# Designing a minibinder for an Acinetobacter polymer-forming cytoskeletal protein

How can a helical binder grip a surface that is already comfortable in water? This site on a polymer-forming cytoskeletal protein from Acinetobacter consists largely of strands and loops rich in aspartate, asparagine and glycine, and any polar group that a binder buries needs a new partner.

Target sequence: MKTLLIAALFTTLSLPAWADVQCSGSLKDRSISDNIFIGKQCTLINVQVDGNVMLADGAKAILRNSHIDGNLESKGRFAQLVATNNRIEGNIQLERGKLTQLHNNRVNGNIQLKNNRGTLNISRNQVDGNLECENNATPPVGGRNTVQGDKTGQCRRL

Starting binder, 90 residues: SILIMQIQQLQKDVEQVGEAVRQYKRQLEAVEATGSTSAAAKKKIAFLKRRIAKNKARLAKLRKKLRAKQRFLSRVRAAGLSPDDVDGSS

Predicted structure:
């Protein structure tokens, strides 16, 4: 039988909708059906993500007015995260990063900040789970967070 | 391979959410075992039940996504391809 049966499968799989999106630049008013991986500078504005947003070494990320069905999580020593007015259905899990600002986010899971090396400003977030802050080099600042679970560690008064 | 990394990430997500469910269930059992009817105990019970329900729903969604990825991998292999052939890395 001829090899034509495989040609359609082969030619349609270069960048399928289910593949991770590598973001270096800006995404606006988009729906992404899987994870977003940020290795450099990336800005998300009004983006729906049906997966995780993951920050690699050196990542500089700005997330505004976006909805993440999974986690917003570090995969490396990210340089910057500014997350404003987002909905995260999973957790925010950030380790070993530098600058972190979380403002006016609604998080269905926990916010977990561990071993971060730079400024942490955590303000006006709504968290259905816990706000947990441990072993961060600089005590986190901010406030006016509404947390349904516990505020623990360095974030007890935020 | 991107597909393999996506499956590995979903497996990790499933385990993380599954552990959260188990931990909340243990906390709920502990609170209920005290027999307390205080306002604080009732609030904690309601919170834990809500967390369990939300995490179970997340777990079901993640397992569905994982199964879909695993079925796709199986179809790729049945077609005589490797995961690398479908990542666009040829």
């Amino acid at each position: 039988m001829k090899t034509l049966l495989i040609a359609a499968l082969f030619t349609t799989l270069s960048l399928p909708a289910w593949a991770d999106v590598q973001c270096s630049g800006s995404l606006k008013d988009r729906s992404i059906s899987d994870n977003i991986f940020i290795g450099k500078q990336c800005t998300l504005i009004n983006v729906q993500v049906d997966g995780n947003v993951m920050l690699a070494d050196g990542a500089k990320a700005i997330l505004r007015n976006s909805h993440i069905d999974g986690n917003l999580e570090s995969k490396g020593r990210f340089a910057q995260l500014v997350a404003t007015n987002n909905r995260i259905e999973g957790n925010i899990q950030l380790e070993r990063g530098k600058l972190t600002q979380l403002h006016n986010n609604r998080v269905n899971g926990n916010i977990q900040l561990k071993n971060n090396r730079g400024t942490l400003n955590i303000s006006r977030n709504q968290v259905d789970g816990n706000l947990e802050c441990e072993n961060n080099a600089t005590p986190p600042v901010g406030g006016r967070n509404t947390v349904q679970g516990d505020k623990t560690g360095q974030c007890r008064r935020l | 391979s991107i597909l393999i990394m996506q499956i590995q990430q979903l497996q990790k997500d499933v385990e993380q959410v599954g552990e959260a469910v188990r931990q909340y269930k243990r906390q709920l059992e502990a609170v209920e075992a005290t027999g307390s009817t205080s306002a604080a105990a009732k609030k904690k019970i309601a919170f834990l039940k809500r967390r369990i329900a939300k995490n179970k729903a997340r777990l079901a969604k993640l397992r569905k996504k994982l199964r879909a990825k695993q079925r796709f991998l199986s179809r790729v292999r049945a077609a005589g391809l490797s995961p690398d052939d479908v990542d666009g890395s040829s």

All structures and outcomes here are computed, with binding judged from predicted complexes and never measured. Each step makes substitutions in the parent, the best binder so far.

## Step 1

What do L3Y, Q6N and R51M do to the binder's affinity for the target?

Result: They raise predicted affinity, and the variant becomes the parent.

On helix 1, L3 has no steady contact, whereas Y3 packs against target W18, pairing two aromatic side chains. N6, like Q6, lies against target D20. On helix 2, M51 gives up arginine's bonds to target D128 and the N108 backbone to rest on target G129, where the lack of a side chain leaves room.

Binder K65 switches its salt bridge from target D50 to D34, while binder R50 loses target D128 and binder K54 loses target N108. New packing may outweigh the lost bonds, but no substitution can claim the gain alone.

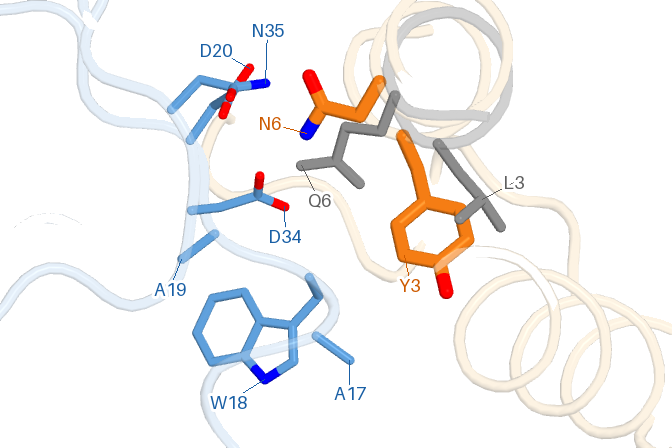
Q6N and L3Y near target W18, D20 and D34, with old side chains gray, new ones orange and target residues blue. In every panel, a dashed line is a polar contact in that particular model; the text follows the consensus of the predictions, so the two can differ.

## Step 2

Gain, loss or no change from Q23K and D87R?

Result: A predicted gain, so both carry forward.

Neither position 23 on helix 1 nor 87 on helix 3 touches the target steadily, before or after, so contacts do not explain this. The added positive charge may suit the acidic site from a distance.

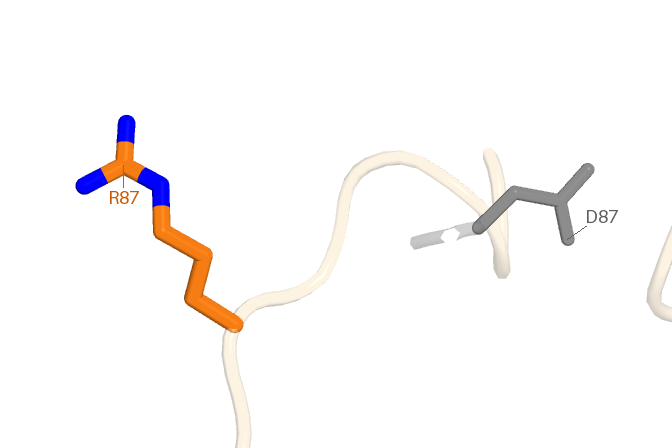
D87R, with the old binder laid onto the new pose and no target residue close enough to draw.

## Step 3

Rank the Q16M, M51Q, K65F variant against the parent: which binds more strongly?

Result: The parent is predicted to bind far more strongly.

The variant has no reliable placement on the target. In the parent, Q16 grazes target N71 and Q93, M51 covers target G129, and K65 hydrogen-bonds to the target D50 backbone. Phenylalanine cannot donate that bond and glutamine makes the packing residue polar, so either could contribute.

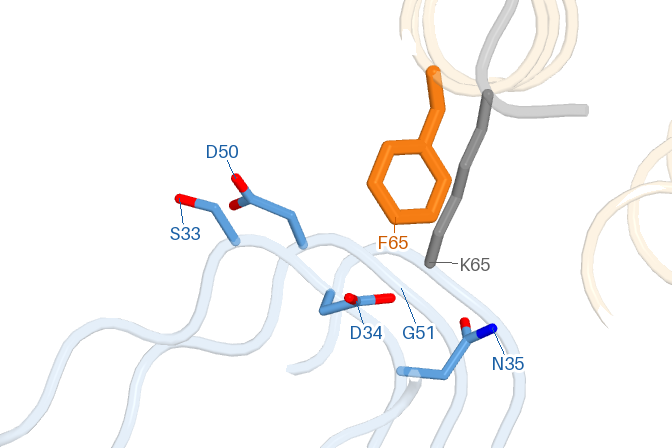
K65F beside target S33, D34 and D50.

## Step 4

Say whether R58Q, V86I and S90Y raise binding.

Result: They don't; predicted binding falls, and the parent stays.

R58 on helix 2 brushes a target patch including acidic D69 and E89; the shorter, neutral Q58 reaches only target D69 and G70. Position 86 remains out of contact. Terminal Y90 packs on target P16, while binder I2 leaves target D20. The lost charge is a plausible cost.

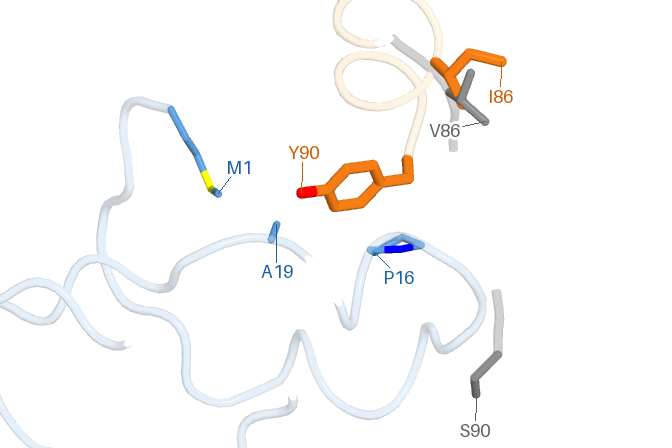
S90Y and V86I with target M1, P16 and A19, the old binder laid onto the new pose.

## Step 5

How do Q16N, S89V and S90Y change affinity?

Result: They probably leave it unchanged in the prediction, and none is kept.

Shortening Q16 removes its faint contact with target N71 and Q93. Position 89 makes no steady contact either way, and position 90 exchanges a light touch on target L13 for one on W18. These contacts seem dispensable, and S90Y alone is unlikely to explain step 4.

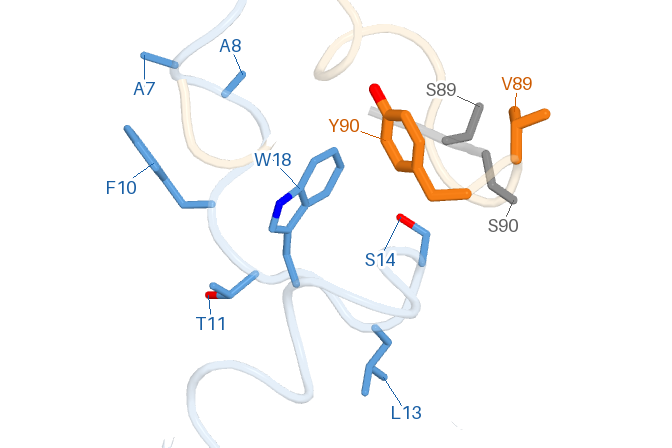
S90Y and S89V with target F10, L13 and W18.

## Step 6

Is the Y3Q, K44Y, R58L variant an improvement or a regression in binding?

Result: A large predicted regression.

No dependable complex emerges. Y3 has no steady contact in this parent, but K44 on helix 2 forms a salt bridge with target D150, and R58 lies near target D69 and E89. Removing two positive charges that face acids may be the cause.

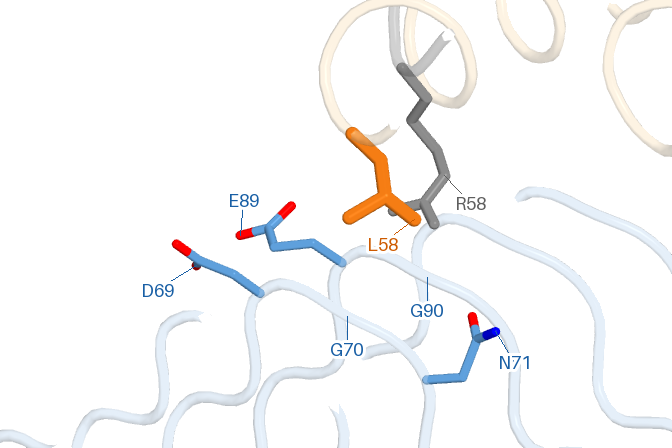
R58L beside target D69, N71 and E89.

## Step 7

What do M51T and G88F do to affinity?

Result: They sharply lower predicted affinity.

The binder's position becomes uncertain. Short, branched threonine may not cover target G129 as methionine does. G88 on helix 3 only skims target L15, and a bulky ring could crowd that region. The two effects cannot be separated.

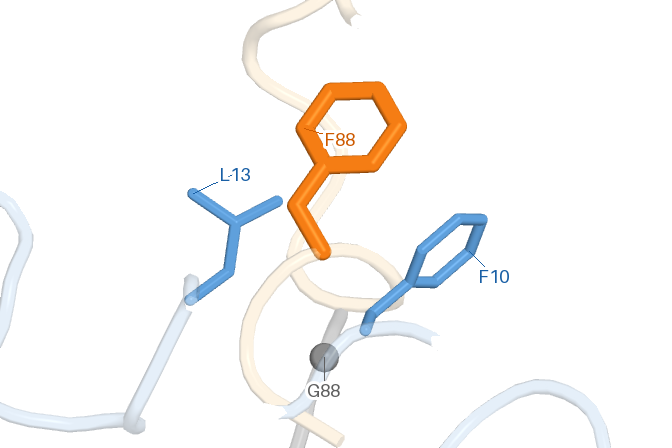
G88F near target F10 and L13, with the variant laid onto the earlier design's pose.

## Step 8

Gain, loss or no change from I2S, S74R and G88S?

Result: A predicted gain, making this the new parent.

Position 2 loses its packing on target D20, position 88 loses its slight touch on target L15, and position 74 on helix 2 stays out of contact. These contacts offer no clear explanation. Taking a hydrophobic group away from an aspartate, or adding positive charge, might help.

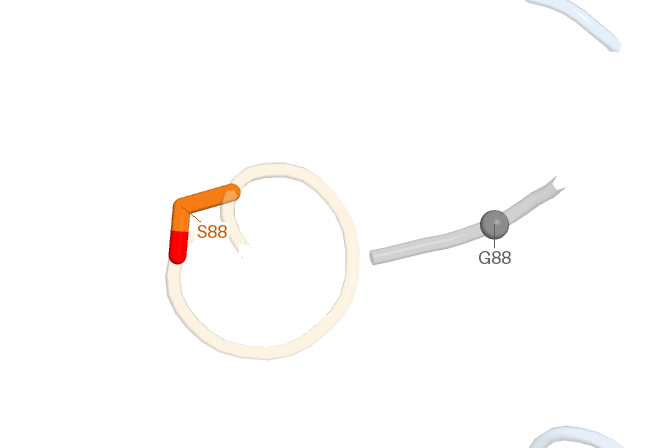
G88S, with the old binder laid onto the new pose and no target residue near enough to show.

## Step 9

Rank the D13T, Y24I, K65I variant against the parent: which binds more strongly?

Result: The parent, by a wide predicted margin.

The variant finds no convincing pose. On the parent's helix 1, D13 hydrogen-bonds to target N52, and Y24 grazes target N110 and N130. K65 both pairs with target D34 and bonds to the D50 backbone. Isoleucine can do neither, though all three substitutions remain suspects.

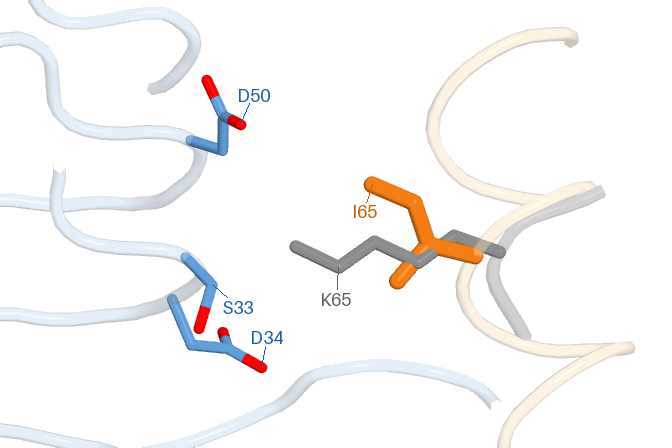
K65I near target S33, D34 and D50, with the variant laid onto the earlier design's pose.

## Step 10

Say whether F47Y and F72S raise binding.

Result: They don't; predicted binding is flat, and the parent stays.

F47 on helix 2 lies across target G129, Q148 and G149. Y47 keeps the last two and adds a hydrogen bond to the target D128 backbone. Position 72 trades a graze of target F10 for packing on P16. Binder M51 shifts from target G129 to D128, and binder K44 loses target D150. Gains and losses may cancel.

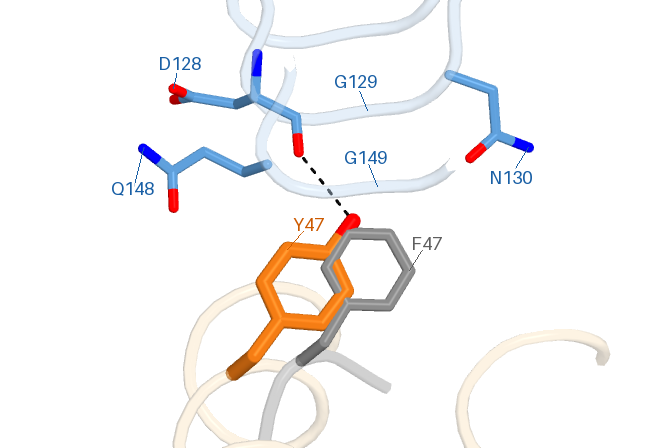
F47Y among target D128, G129, Q148 and G149.

## Step 11

How do K65T and R87K change affinity?

Result: They probably lower it, and the predicted drop is large.

T65 loses both of lysine's bonds, to target D34 and the D50 backbone. R87, which packs on target W18 in this parent, becomes a lysine that only brushes target L15 and P16. Binder R58 also switches from target D69 to N71. K65 is replaced in steps 3 and 9 too, suggesting that its reach and charge matter, although losing arginine's flat group against tryptophan could also hurt.

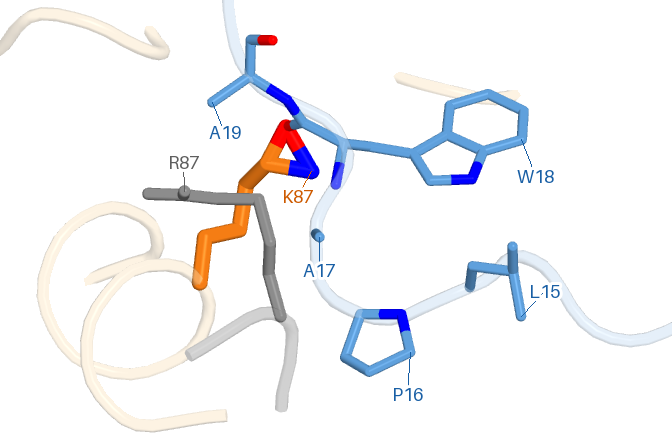
R87K beside target L15, P16 and W18.

## Step 12

Is the Y24V, V86E variant an improvement or a regression in binding?

Result: A severe regression in the model.

V24 loses tyrosine's light contact with target N110 and N130. V86 packs on target I6 in this parent, but charged E86, a poor partner for isoleucine, does not. Binder Q9 also leaves target M54. Lost packing and added negative charge may both count.

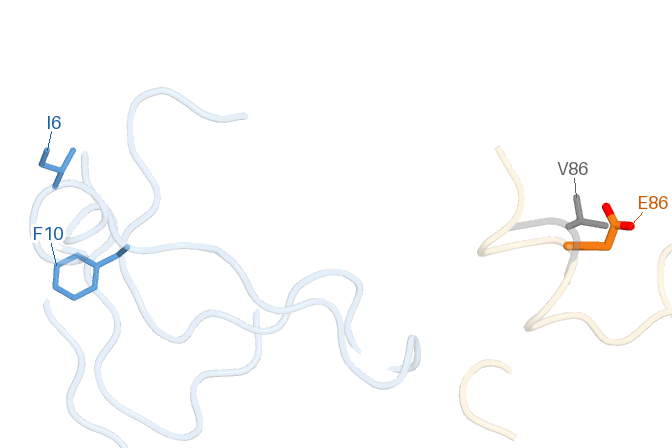
V86E with target I6 and F10.

## Step 13

What do K54P, R75K and L81E do to affinity?

Result: They greatly lower predicted affinity.

K54 packs against and forms a salt bridge with target D128; proline does neither and may distort helix 2. Positions 75 and 81 have no steady contacts before or after. The binder shifts: its K44 and R58 lose target D150 and D69, while its M51 and K61 gain target D128 and D50. Proline is the likeliest cause.

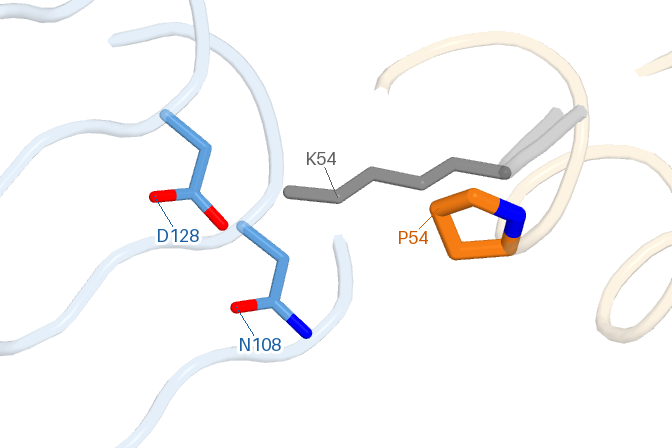
K54P beside target N108 and D128.

## Step 14

Gain, loss or no change from S2N, N6D and R75Q?

Result: A large predicted loss.

In this parent, N6 hydrogen-bonds to target D20 and D34. Aspartate has nearly the same shape but replaces the donor with a negative charge near both acids, so repulsion is a likely explanation. Positions 2 and 75 remain out of contact, and binder R58 loses its bond to the target D69 backbone.

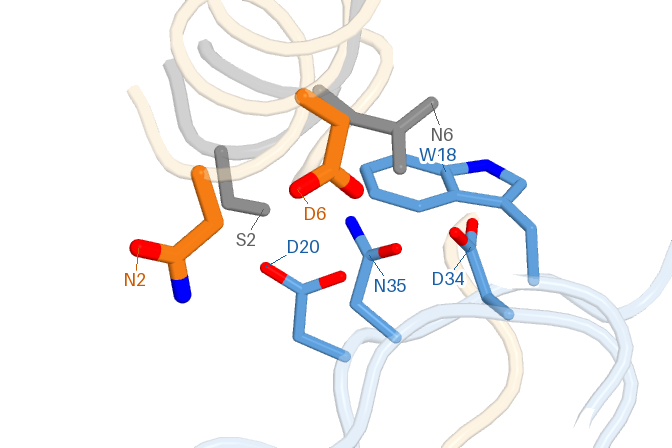
N6D and S2N near target W18, D20 and D34.

## Step 15

Rank the K54R, K69P, F72I variant against the parent: which binds more strongly?

Result: The parent appears far stronger in the prediction.

R54 keeps the target D128 salt bridge and adds a bond to the N108 backbone. P69, within helix 2, exchanges a salt bridge with target D34 for packing on W18, and I72 moves from target F10 to P16. The pose shifts, bringing helix 1 new contacts with target L15 and W18 but breaking the bonds of binder N6 and R58. Proline's disruption may mask any benefit from R54.

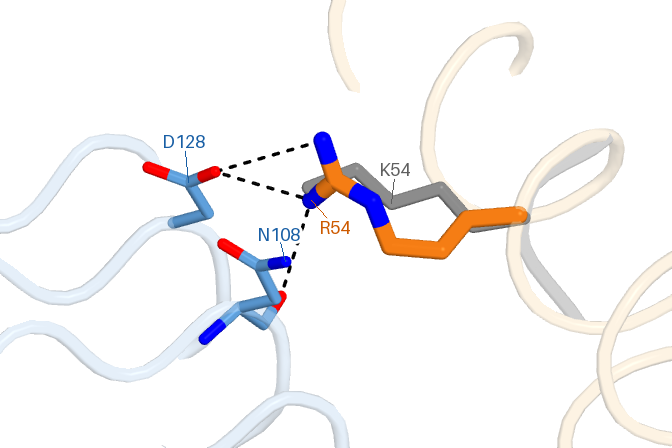
K54R beside target N108 and D128.

## Step 16

Say whether D13H, R75K and A79D raise binding.

Result: They don't; predicted binding drops steeply.

The variant cannot be placed with confidence. Of these positions, only 13 has a steady contact in the parent, its hydrogen bond to target N52. With step 9, this suggests that aspartate fits there particularly well, although D79 could also disturb helix 2.

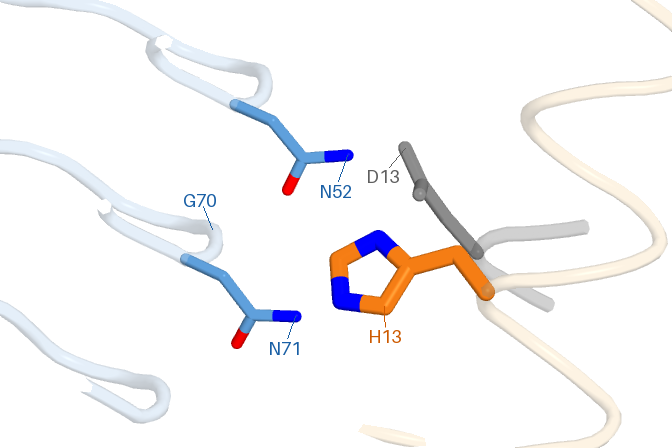
D13H beside target N52, G70 and N71.

## Step 17

How do N6D, F47H and R58Y change affinity?

Result: They probably lower it, by a large predicted margin.

The model yields no trustworthy pose. D6 would again face target acids, H47 offers a smaller, more polar ring to target G129 and G149, and Y58 removes the arginine bonded to the target D69 backbone. Since N6D also accompanies a large loss in step 14, the other two are hard to judge.

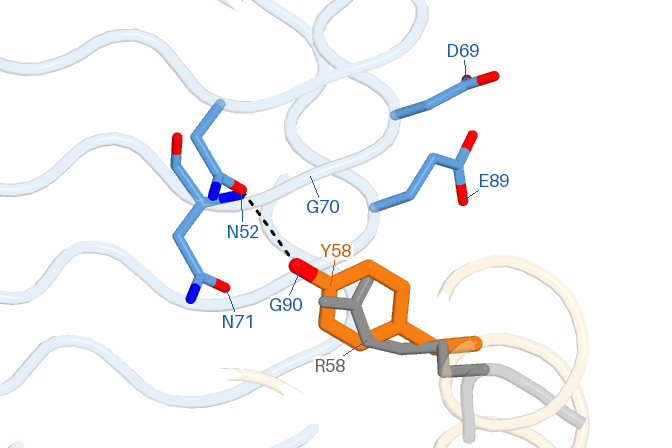
R58Y among target N52, D69, N71 and E89.

## Step 18

Is the Q9S, Y24W, R75T variant an improvement or a regression in binding?

Result: A predicted regression, so the parent stays.

Q9 on helix 1 packs on target M54 and hydrogen-bonds to target K75; serine only grazes M54, suggesting that it is too short. W24 keeps tyrosine's faint contacts. New packing of binder T75 on target L13 and a bond from binder K65 to the target S33 backbone apparently do not compensate.

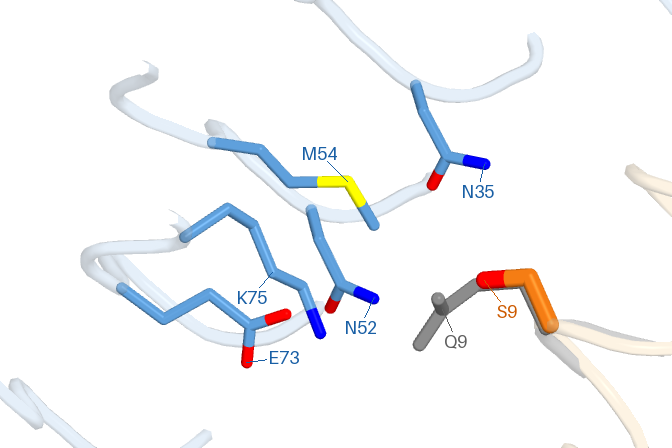
Q9S near target M54, E73 and K75.

## What this target wants

The best design comes from step 8 and carries I2S, L3Y, Q6N, Q23K, R51M, S74R, D87R and G88S. Its interface is modelled with confidence, and it is predicted to bind far better than the starting binder.

Final sequence: SSYIMNIQQLQKDVEQVGEAVRKYKRQLEAVEATGSTSAAAKKKIAFLKRMIAKNKARLAKLRKKLRAKQRFLRRVRAAGLSPDDVRSSS

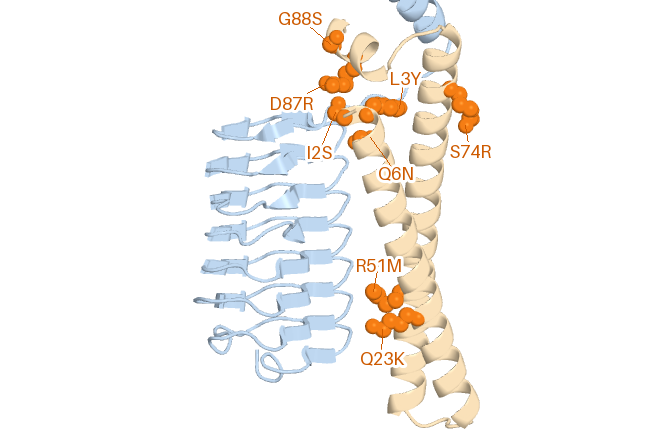
The final complex, with the target pale blue, the binder pale orange and side chains that differ from the start as orange spheres.

Because substitutions always come in groups, each position's role is an inference. The predictions favor long, positive side chains along helix 2: binder K44, K54 and K61 pair with target D150, D128 and D69, binder K65 and K69 share target D34, and binder R58 bonds to the target D69 backbone. They also favor an aromatic ring at binder position 47 and methionine at 51 over the target's glycine-rich loops.

On helix 1, they favor a neutral donor at position 6 for target D20 and D34, glutamine's reach at 9 for target M54 and K75, and aspartate at 13 for target N52. Binder Y3 and R87 against target W18, and V86 against target I6, add packing that is less consistent between models.

The predictions argue against acids at binder positions 6 and 86, proline within helix 2, and replacing the positive residues that face the target's aspartates, especially binder K65.